A methionine on a loop, with a cluster of glycines just after it, is the landmark of this site on the Appr-1-p processing protein from Pseudonocardiaceae. Its surroundings are mostly loops too, offering exposed backbone, small nonpolar patches and a pair of glutamates.

Target sequence: MRTPRTDGCHARRVVSIEVARGDITREDVDAIVTAANESLMGGGGVDGAVHRAAGPRLAEAGAAIGPCPPGEAMATPAFDLTPPIRHVIHTVGPAWEGGGHGEAEVLASCYRRSLRVADDLGARTVAFPAIATGVYGFPPVEAARIAVTTIRATATDVTLVRLVAFDEDTEALLTAELARTADA

Starting minibinder, 68 residues: MDPILRRLQEIRRELRRQQRGFFNLHKEAKAQGDDELADKARDTLHELDEAFEDVSKLFQEQEARLAQ

Co-folded model of the target and the binder:
């Protein structure tokens, strides 16, 4: 059966953004994003937790599609995270070098490209960690602003983005940024 | 730029190059069916990633010191 559709919309749709604190591998969403290194074979932090929860097939799948350049995003199955999570979106954030090497645009690209990958997968709900802020050293206030601003500006079929903070400080920064920009 | 920050950036760039080399070795070993070499390359990649993280912490600490 063919559904009648128009290619255009009358109003721009804005994705819902929620902030949560906790373990991204336990989120009830279609896809989670991991803060990967270029090999896609696992690392520390959130990426280590994702690999441990998904099992060793995740690293095998990552190696097969890698390398993933900074600012890009690629998908694998979620393996042992399924159910409920069906996909892992691997994105590689910038390592902070003082701000003069395009780090802000690379970080924005991580969010934008991850949403594009989610659309290609048919994922409607996506959880993101804080990309690039921990060991990679991106200034946390600016990173929160880039995350919220980029997600809001990106045309996507995703209806819900959950920004999952590991700690209270990151949760507070994301919450404040959502409140600061709510009138936009 | 502060000389210590410059040195730490140079070290991180070199670690990235080594990681890329061992990733390529891993892919070549898998293509030849040499699982032992592929496993060693993967283990080395993880060690280099840990070193990269350690140097990044030093970079952050040096930035904080200079900001005082």
């Amino acid at each position: 059966m063919r559904t009648p559709r128009t290619d255009g919309c009358h109003a721009r749709r804005v994705v819902s953004i929620e902030v949560a604190r906790g373990d991204i591998t336990r989120e009830d969403v279609d896809a989670i994003v991991t803060a990967a290194n270029e090999s896609l074979m696992g690392g520390g932090g959130v990426d280590g937790a994702v690999h441990r929860a998904a099992g060793p097939r995740l690293a095998e799948a990552g190696a097969a599609i890698g390398p993933c350049p900074p600012g890009e995003a690629m998908a694998t199955p979620a393996f042992d995270l399924t159910p409920p999570i069906r996909h892992v979106i691997h994105t590689v954030g910038p390592a902070w070098e003082g701000g003069g090497h395009g780090e802000a645009e690379v970080l924005a690209s991580c969010y934008r490209r991850s949403l594009r990958v989610a659309d290609d997968l048919g994922a409607r709900t996506v959880a993101f960690p804080a990309i690039a802020t921990g060991v990679y050293g991106f200034p946390p206030v600016e990173a929160a602003r880039i995350a919220v601003t980029t997600i809001r500006a990106t045309a996507t079929d995703v209806t819900l983005v959950r920004l999952v903070a590991f700690d209270e400080d990151t949760e507070a920064l994301l919450t404040a940024e959502l409140a600061r920009t709510a009138d936009a | 730029m502060d000389p210590i920050l410059r040195r730490l950036q140079e070290i991180r760039r070199e670690l990235r190059r080594q990681q890329r080399g061992f990733f390529n070795l891993h892919k070549e070993a898998k293509a030849q069916g040499d699982d032992e070499l592929a496993d060693k390359a993967r283990d080395t990649l993880h060690e280099l990633d840990e070193a990269f993280e350690d140097v990044s912490k030093l970079f952050q600490e040096q930035e904080a010191r200079l900001a005082q």

Nobody has measured binding here; every structure and outcome comes from a structure prediction model.

The binder presents two helices. On the first, Phe23 lies against target Met41 and Pro67, while Arg20 pairs with target Glu38. The second runs from target Met41 past Val135 and Tyr136 to Trp96. Each new design is made from the best so far, the working design, and compared with it.

## Design 1: R16K+R42D+H46G

On the first helix, Arg16 only grazes target Glu38, Ala95 and Tyr136. On the second, Arg42 rests on target Met41 and His46 on target Gly42. By prediction, R16K+R42D+H46G likely makes a far looser binder than the starting design, which stays in place.

The model cannot place the variant reliably. Glycine tends to destabilize a helix and aspartate lacks arginine's reach, but no single mutation can be blamed.

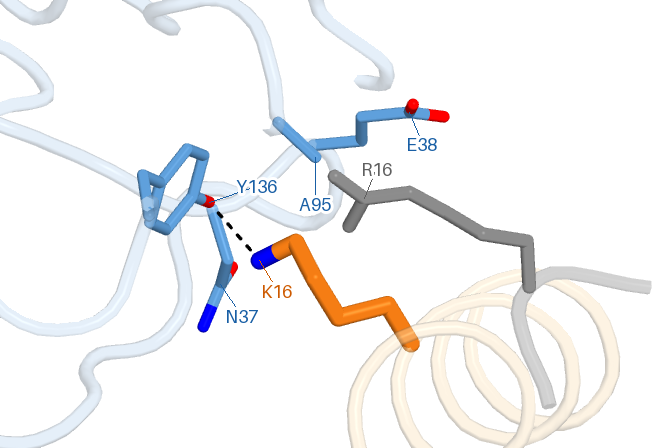
R16K beside target Glu38, Ala95 and Tyr136, with the old side chain gray, the new one orange and target residues blue. Throughout, dashed lines are the polar contacts of just the one model drawn; the description keeps to bonds found in a majority of the models.

## Design 2: Q60E

Gln60, late in the second helix, hydrogen-bonds to the backbone of target Val135 and touches Gly137. Q60E yields a binder predicted to grip the target far less firmly, and it is dropped.

No dependable pose emerges. Glutamate has nearly glutamine's shape but cannot donate a hydrogen bond, and its charge may sit poorly beside backbone carbonyls.

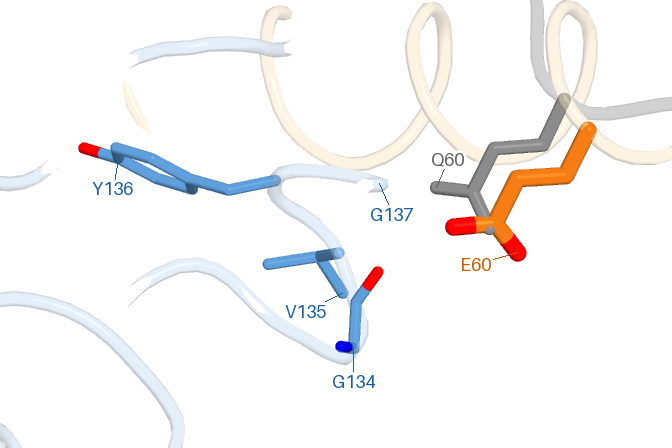
Q60E and the target stretch from Gly134 to Gly137.

## Design 3: F59N

The neighboring binder residue, Phe59, leans on target Glu97. Modelling F59N suggests better binding, and this becomes the working design.

Asn59 merely brushes target Trp96, and two hydrogen bonds to target backbone disappear, from binder Gln9 to Glu97 and from binder Gln60 to Val135. A polar residue may suit this edge better than a ring beside a carboxylate, but the contacts do not explain the gain.

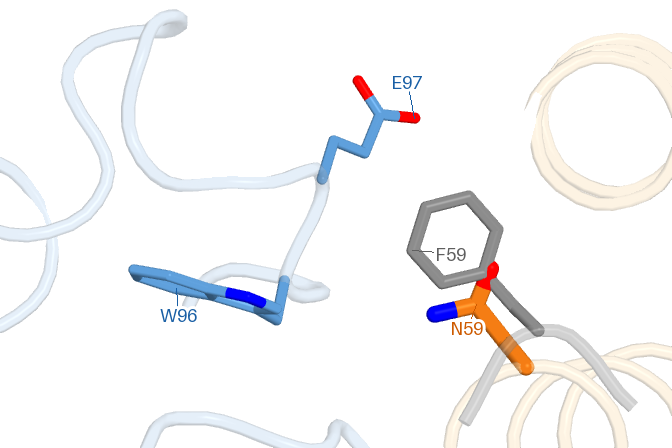
F59N near target Trp96 and Glu97.

## Design 4: R12E+R16Q+Q60Y

Binder Arg12 hydrogen-bonds to the backbone of target Trp96, and Arg16 now forms a salt bridge with target Glu38. Binder Gln60 bonds to the backbone of target Gly134 and touches Val135 and Gly137. Carrying R12E+R16Q+Q60Y, the binder forms a much weaker predicted interaction, so the working design stands.

The variant has no trustworthy pose. Removing two positive charges and adding a negative one near target glutamates is a plausible cause, though the bulky tyrosine could also contribute.

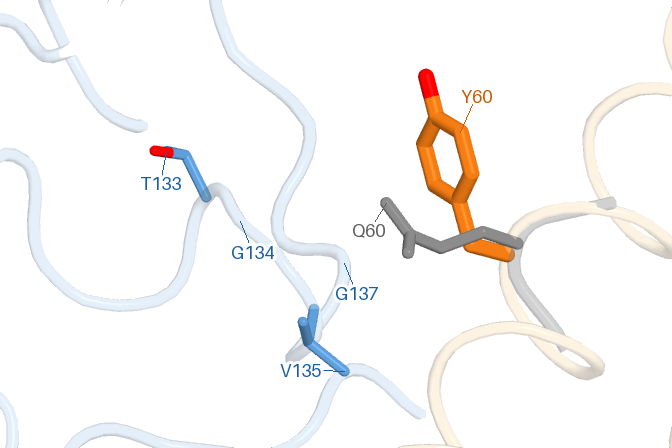
Q60Y, with the variant laid onto the earlier pose, beside target Gly134, Val135 and Gly137.

## Design 5: K27R

From the first helix, Lys27 hydrogen-bonds to the backbone of target Ala63 and Gly66. K27R seems to leave predicted affinity about intact, and lysine is retained.

Arg27 only skims target Gly66. Since losing both bonds costs so little, they probably contribute little.

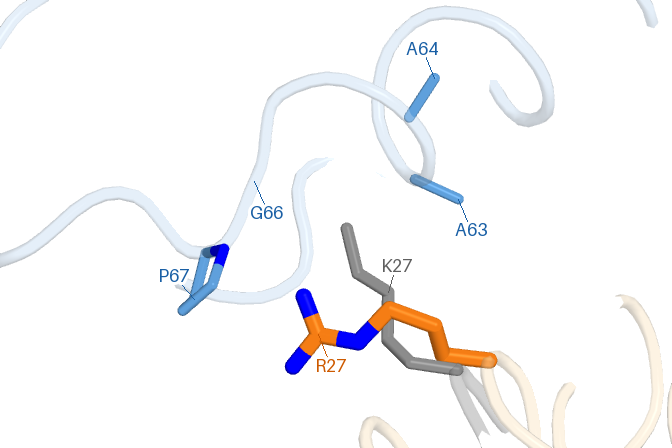
K27R near target Ala63, Gly66 and Pro67.

## Design 6: D49S

Asp49, midway along the second helix, hydrogen-bonds to target Asn37. In the model, D49S makes a much looser binder, and it is set aside.

Ser49 hardly reaches target Asn37, and a new contact between binder Leu45 and target Ser39 does not compensate. In this pose, serine is probably too short to replace the carboxylate.

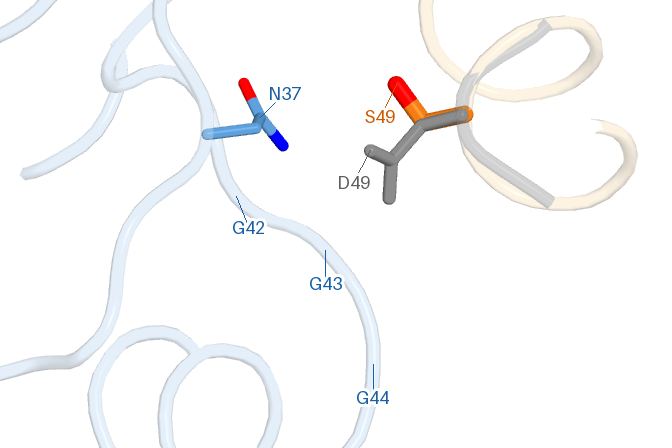
D49S with target Asn37 and Gly42 to Gly44.

## Design 7: F23Y

Binder Phe23 nestles among target Ser39, Met41, Ala63, Gly66 and Pro67. F23Y yields a binder expected to hold the target far less firmly, so phenylalanine stays.

Tyr23 keeps most of the packing and adds hydrogen bonds to the backbone of target Ala63 and Gly66, so the contacts alone do not account for the loss. Perhaps, with the ring seated here, stripping water from the hydroxyl costs more than those bonds repay.

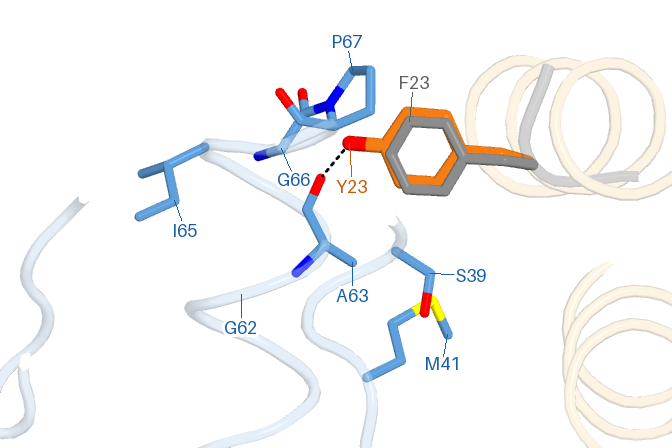
F23Y among target Ser39, Met41, Ala63, Gly66 and Pro67.

## Design 8: R42W

Binder Arg42 lies along target Met41. The calculation for R42W suggests much poorer binding, and the mutation is not kept.

Trp42 covers target Ser39, Met41, Ala63, Gly66 and Pro67, the very patch that binder Phe23 uses. Binder Phe23 and His26 both lose target Met41, and Lys27 loses its bond to target Ala63. The indole appears to compete with the first helix, at a cost that new hydrogen bonds from binder Asp49 and Glu53 do not offset.

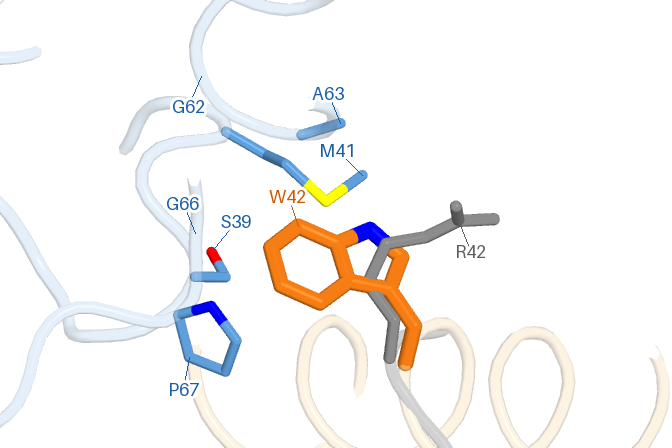
R42W, with the old binder laid onto the new pose, against target Ser39, Met41, Ala63 and Pro67.

## Design 9: E53F

Glu53, on the second helix, hydrogen-bonds to the backbone of target Gly44 and touches Val135. Carrying E53F, the binder forms a stronger predicted interaction, and the mutation joins F59N in the working design.

Phe53 gives up the hydrogen bond but stays on target Val135. Binder His46 gains a bond to the backbone of target Met41, while Gln60 leaves target Gly137. An aromatic ring is probably a better partner for valine than a carboxylate is.

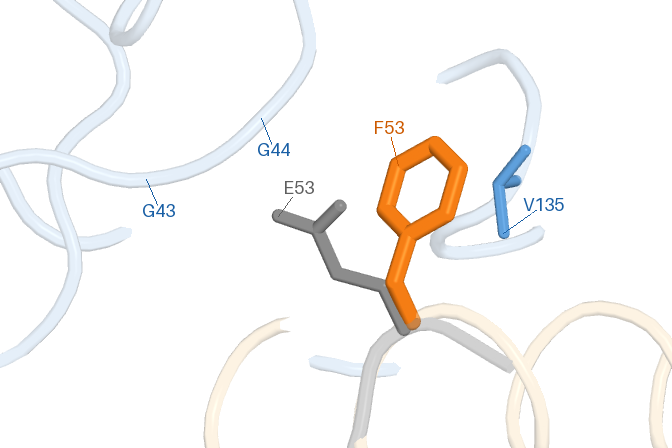
E53F beside target Gly43, Gly44 and Val135.

## Design 10: F23Y

With Phe53 in place, binder Phe23 still occupies the patch around target Met41 and Pro67. F23Y seems to diminish predicted affinity sharply, and is again discarded.

Tyr23 bonds to the backbone of target Ala63 and Gly66 as before, and this time loses Met41. The hydroxyl apparently remains a poor fit for this spot.

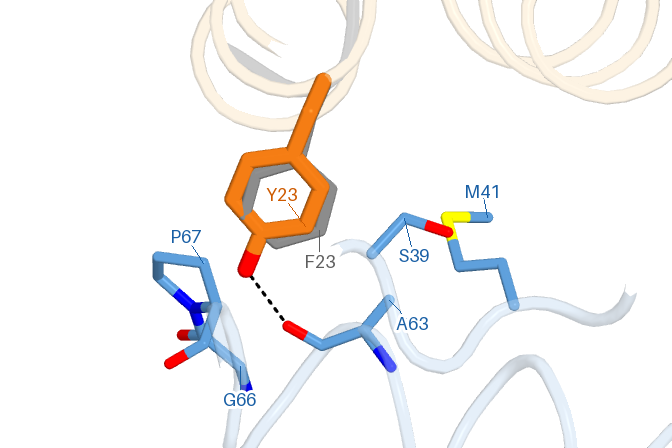
F23Y with target Ser39, Met41, Ala63, Gly66 and Pro67.

## Design 11: D49S

Binder Asp49 now hydrogen-bonds both to target Asn37 and to the backbone of Gly44. D49S likely makes the binder far looser, as computed, and aspartate remains.

Ser49 makes only glancing contact with target Asn37, Gly42 and Gly43. Binder His46 also loses its bond to target Met41, and Lys57 comes off target Val135, suggesting that aspartate steadies the second helix in this pose.

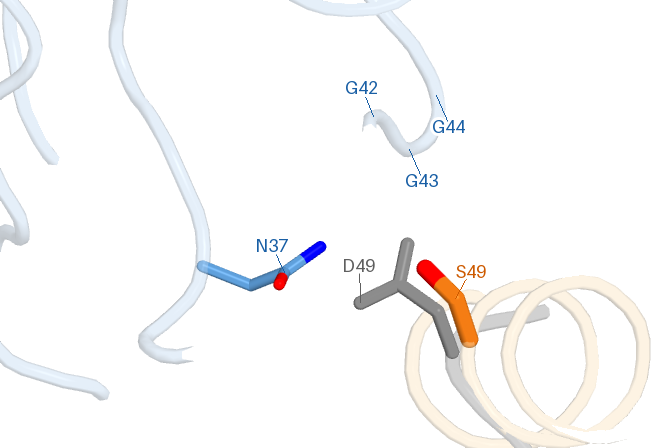
D49S facing target Asn37, Gly42, Gly43 and Gly44.

## Design 12: F23Y+E50V+F53E

Binder Phe23 sits by target Met41, Glu50 has no steady partner, and Phe53 covers target Val135. F23Y+E50V+F53E yields a binder modelled to grip less firmly, and none of the three is adopted.

The pose shifts, taking Tyr23 onto target Pro67 and Pro69. Val50 finds no lasting contact, while Glu53 bonds to target Asn37 and the Gly44 backbone. Binder Gln9 and Arg13 lose target Glu97. Giving up Phe53 may be part of the cost, but the effects cannot be separated.

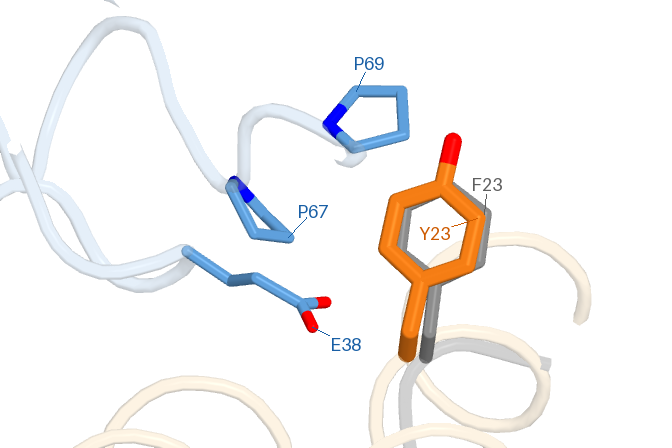
F23Y, with the old binder laid onto the new pose, near target Glu38, Pro67 and Pro69.

## Design 13: Q60M

Binder Gln60 bonds to the backbone of target Gly134 and touches Val135. Modelling Q60M suggests essentially unchanged binding, so glutamine stays.

Met60 lies against target Val135 and Gly137, while binder Lys57 loses its contact with that valine. Nonpolar packing may substitute for the hydrogen bond, which would make charge the likelier problem with the earlier glutamate.

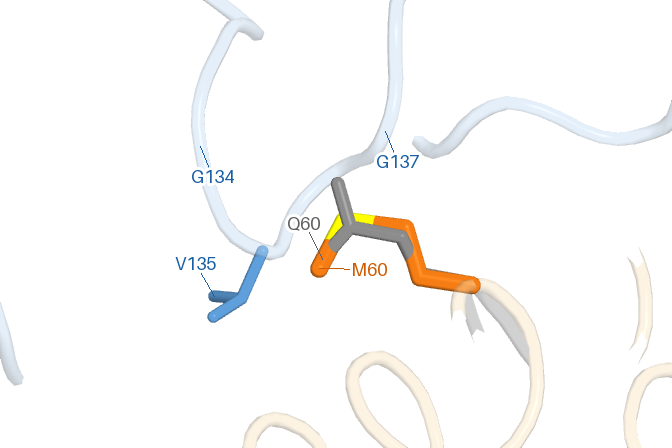
Q60M beside target Gly134, Val135 and Gly137.

## Design 14: K57S

Lys57, on the second helix, rests against target Val135. Carrying K57S, the binder forms a predicted interaction that roughly matches that of the working design, which is retained.

Ser57 scarcely meets target Val135. The lysine contact looks dispensable, perhaps because binder Phe53, Ser56 and Gln60 already surround the valine.

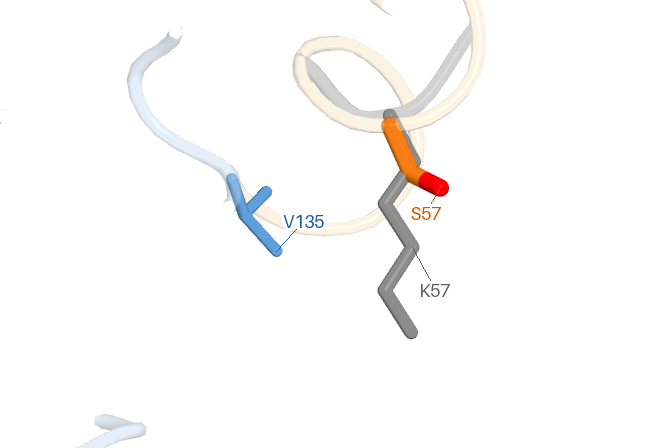
K57S next to target Val135.

## Design 15: D49S+F53D+S56N

Binder Asp49 bonds to target Asn37 and Gly44, while Phe53 and Ser56 touch target Val135. D49S+F53D+S56N seems to diminish computed affinity greatly, and is left behind.

Ser49 loses both hydrogen bonds. Asp53 and Asn56 still meet target Val135, but binder Phe52 comes away from target Ala95. D49S alone was costly in this background, and a charge against the valine may add to that.

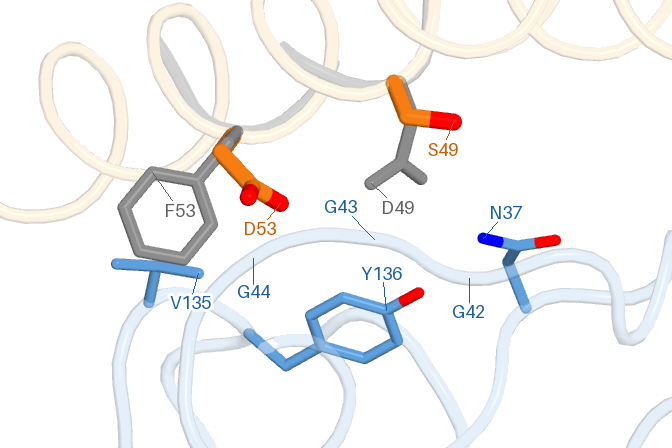
D49S and F53D with target Asn37, Gly44, Val135 and Tyr136.

## Design 16: Q19K+F23Y+D49S

Gln19, on the first helix, has no steady target contact. Binder Phe23 occupies the patch at target Met41, and Asp49 bonds to target Asn37 and Gly44. Q19K+F23Y+D49S is predicted to make a tighter binder, and all three mutations enter the working design.

The pose shifts. Lys19 forms a salt bridge with target Glu38, which binder Arg20 releases. Tyr23 lies on target Pro67 and Pro69, and Ser49 sits against target Asn37. Binder Arg16 takes over from Arg13 in pairing with target Glu97, and Arg12 gains a bond to the backbone of target Tyr136.

F23Y and D49S were each strongly disfavored alone, so the new pose probably changes what those positions need. Lys19 may stabilize it, but Q19K is never tested alone, and the gain belongs to the combination.

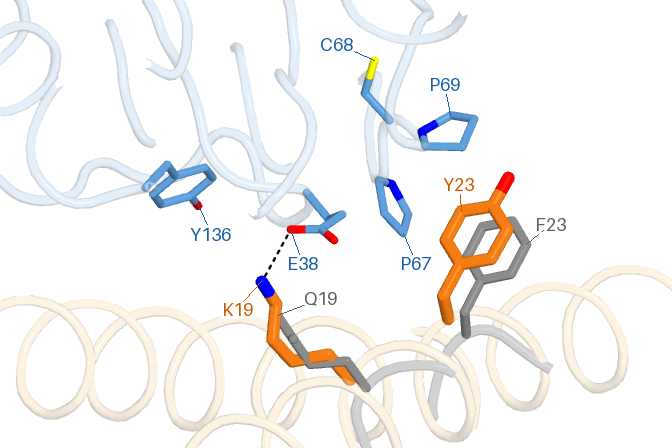
F23Y and Q19K, with the old binder laid onto the new pose, near target Glu38, Pro67 and Pro69.

## Design 17: S49K

Binder Ser49 sits against target Asn37. S49K yields a binder predicted to grip far less firmly, and serine is kept.

The model finds no convincing placement. A long, charged side chain probably cannot fit where the helix passes so close to the target loop.

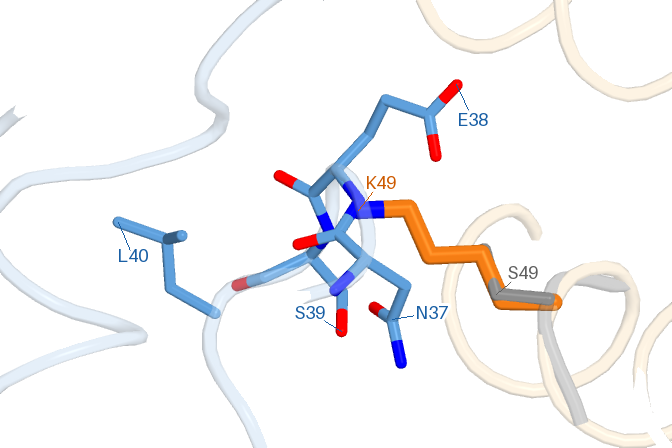
S49K, with the variant laid onto the earlier pose, beside target Asn37, Glu38 and Ser39.

## What the target wants

The best overall is design 16, which carries Q19K+F23Y+D49S+E53F+F59N. It is predicted to bind far better than the start, with a confidently modelled interface.

Final sequence: MDPILRRLQEIRRELRRQKRGFYNLHKEAKAQGDDELADKARDTLHELSEAFFDVSKLNQEQEARLAQ

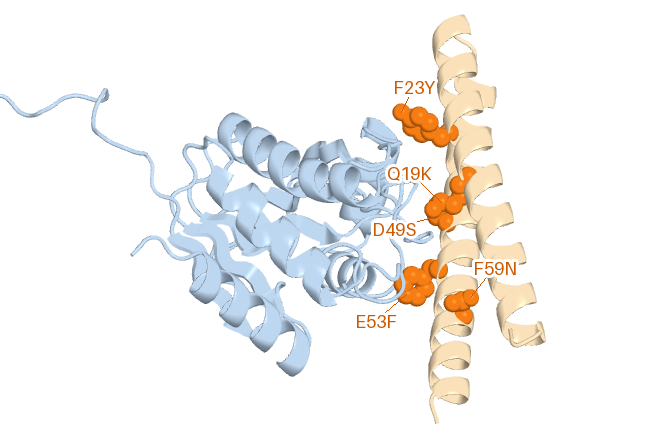
The final complex, with the target pale blue, the binder pale orange and side chains that differ from the start as orange spheres.

On the binder's first helix, the predictions favor long, positive side chains: Arg16 for target Glu97, Lys19 for target Glu38, and Arg12 for the backbone of target Trp96 and Tyr136. On the second, they favor aromatic rings, with Phe52 on target Ala95 and Tyr136 and Phe53 on target Gly44 and Val135, while binder Arg42 and His46 cover target Met41. Binder position 60 accepts neutral glutamine or methionine, 59 does better with asparagine than phenylalanine, and 27 and 57 tolerate the substitutions tried.

Binder positions 23 and 49 appear to depend on the pose. The original one favors phenylalanine by target Met41 and aspartate at target Asn37. The shifted one, with Lys19 present, accommodates tyrosine on the target prolines and a small serine at 49.

The predictions argue against making either of those two swaps alone, and against tryptophan at binder position 42, lysine at 49, glutamate at 60, and combinations that strip arginines from the binding face.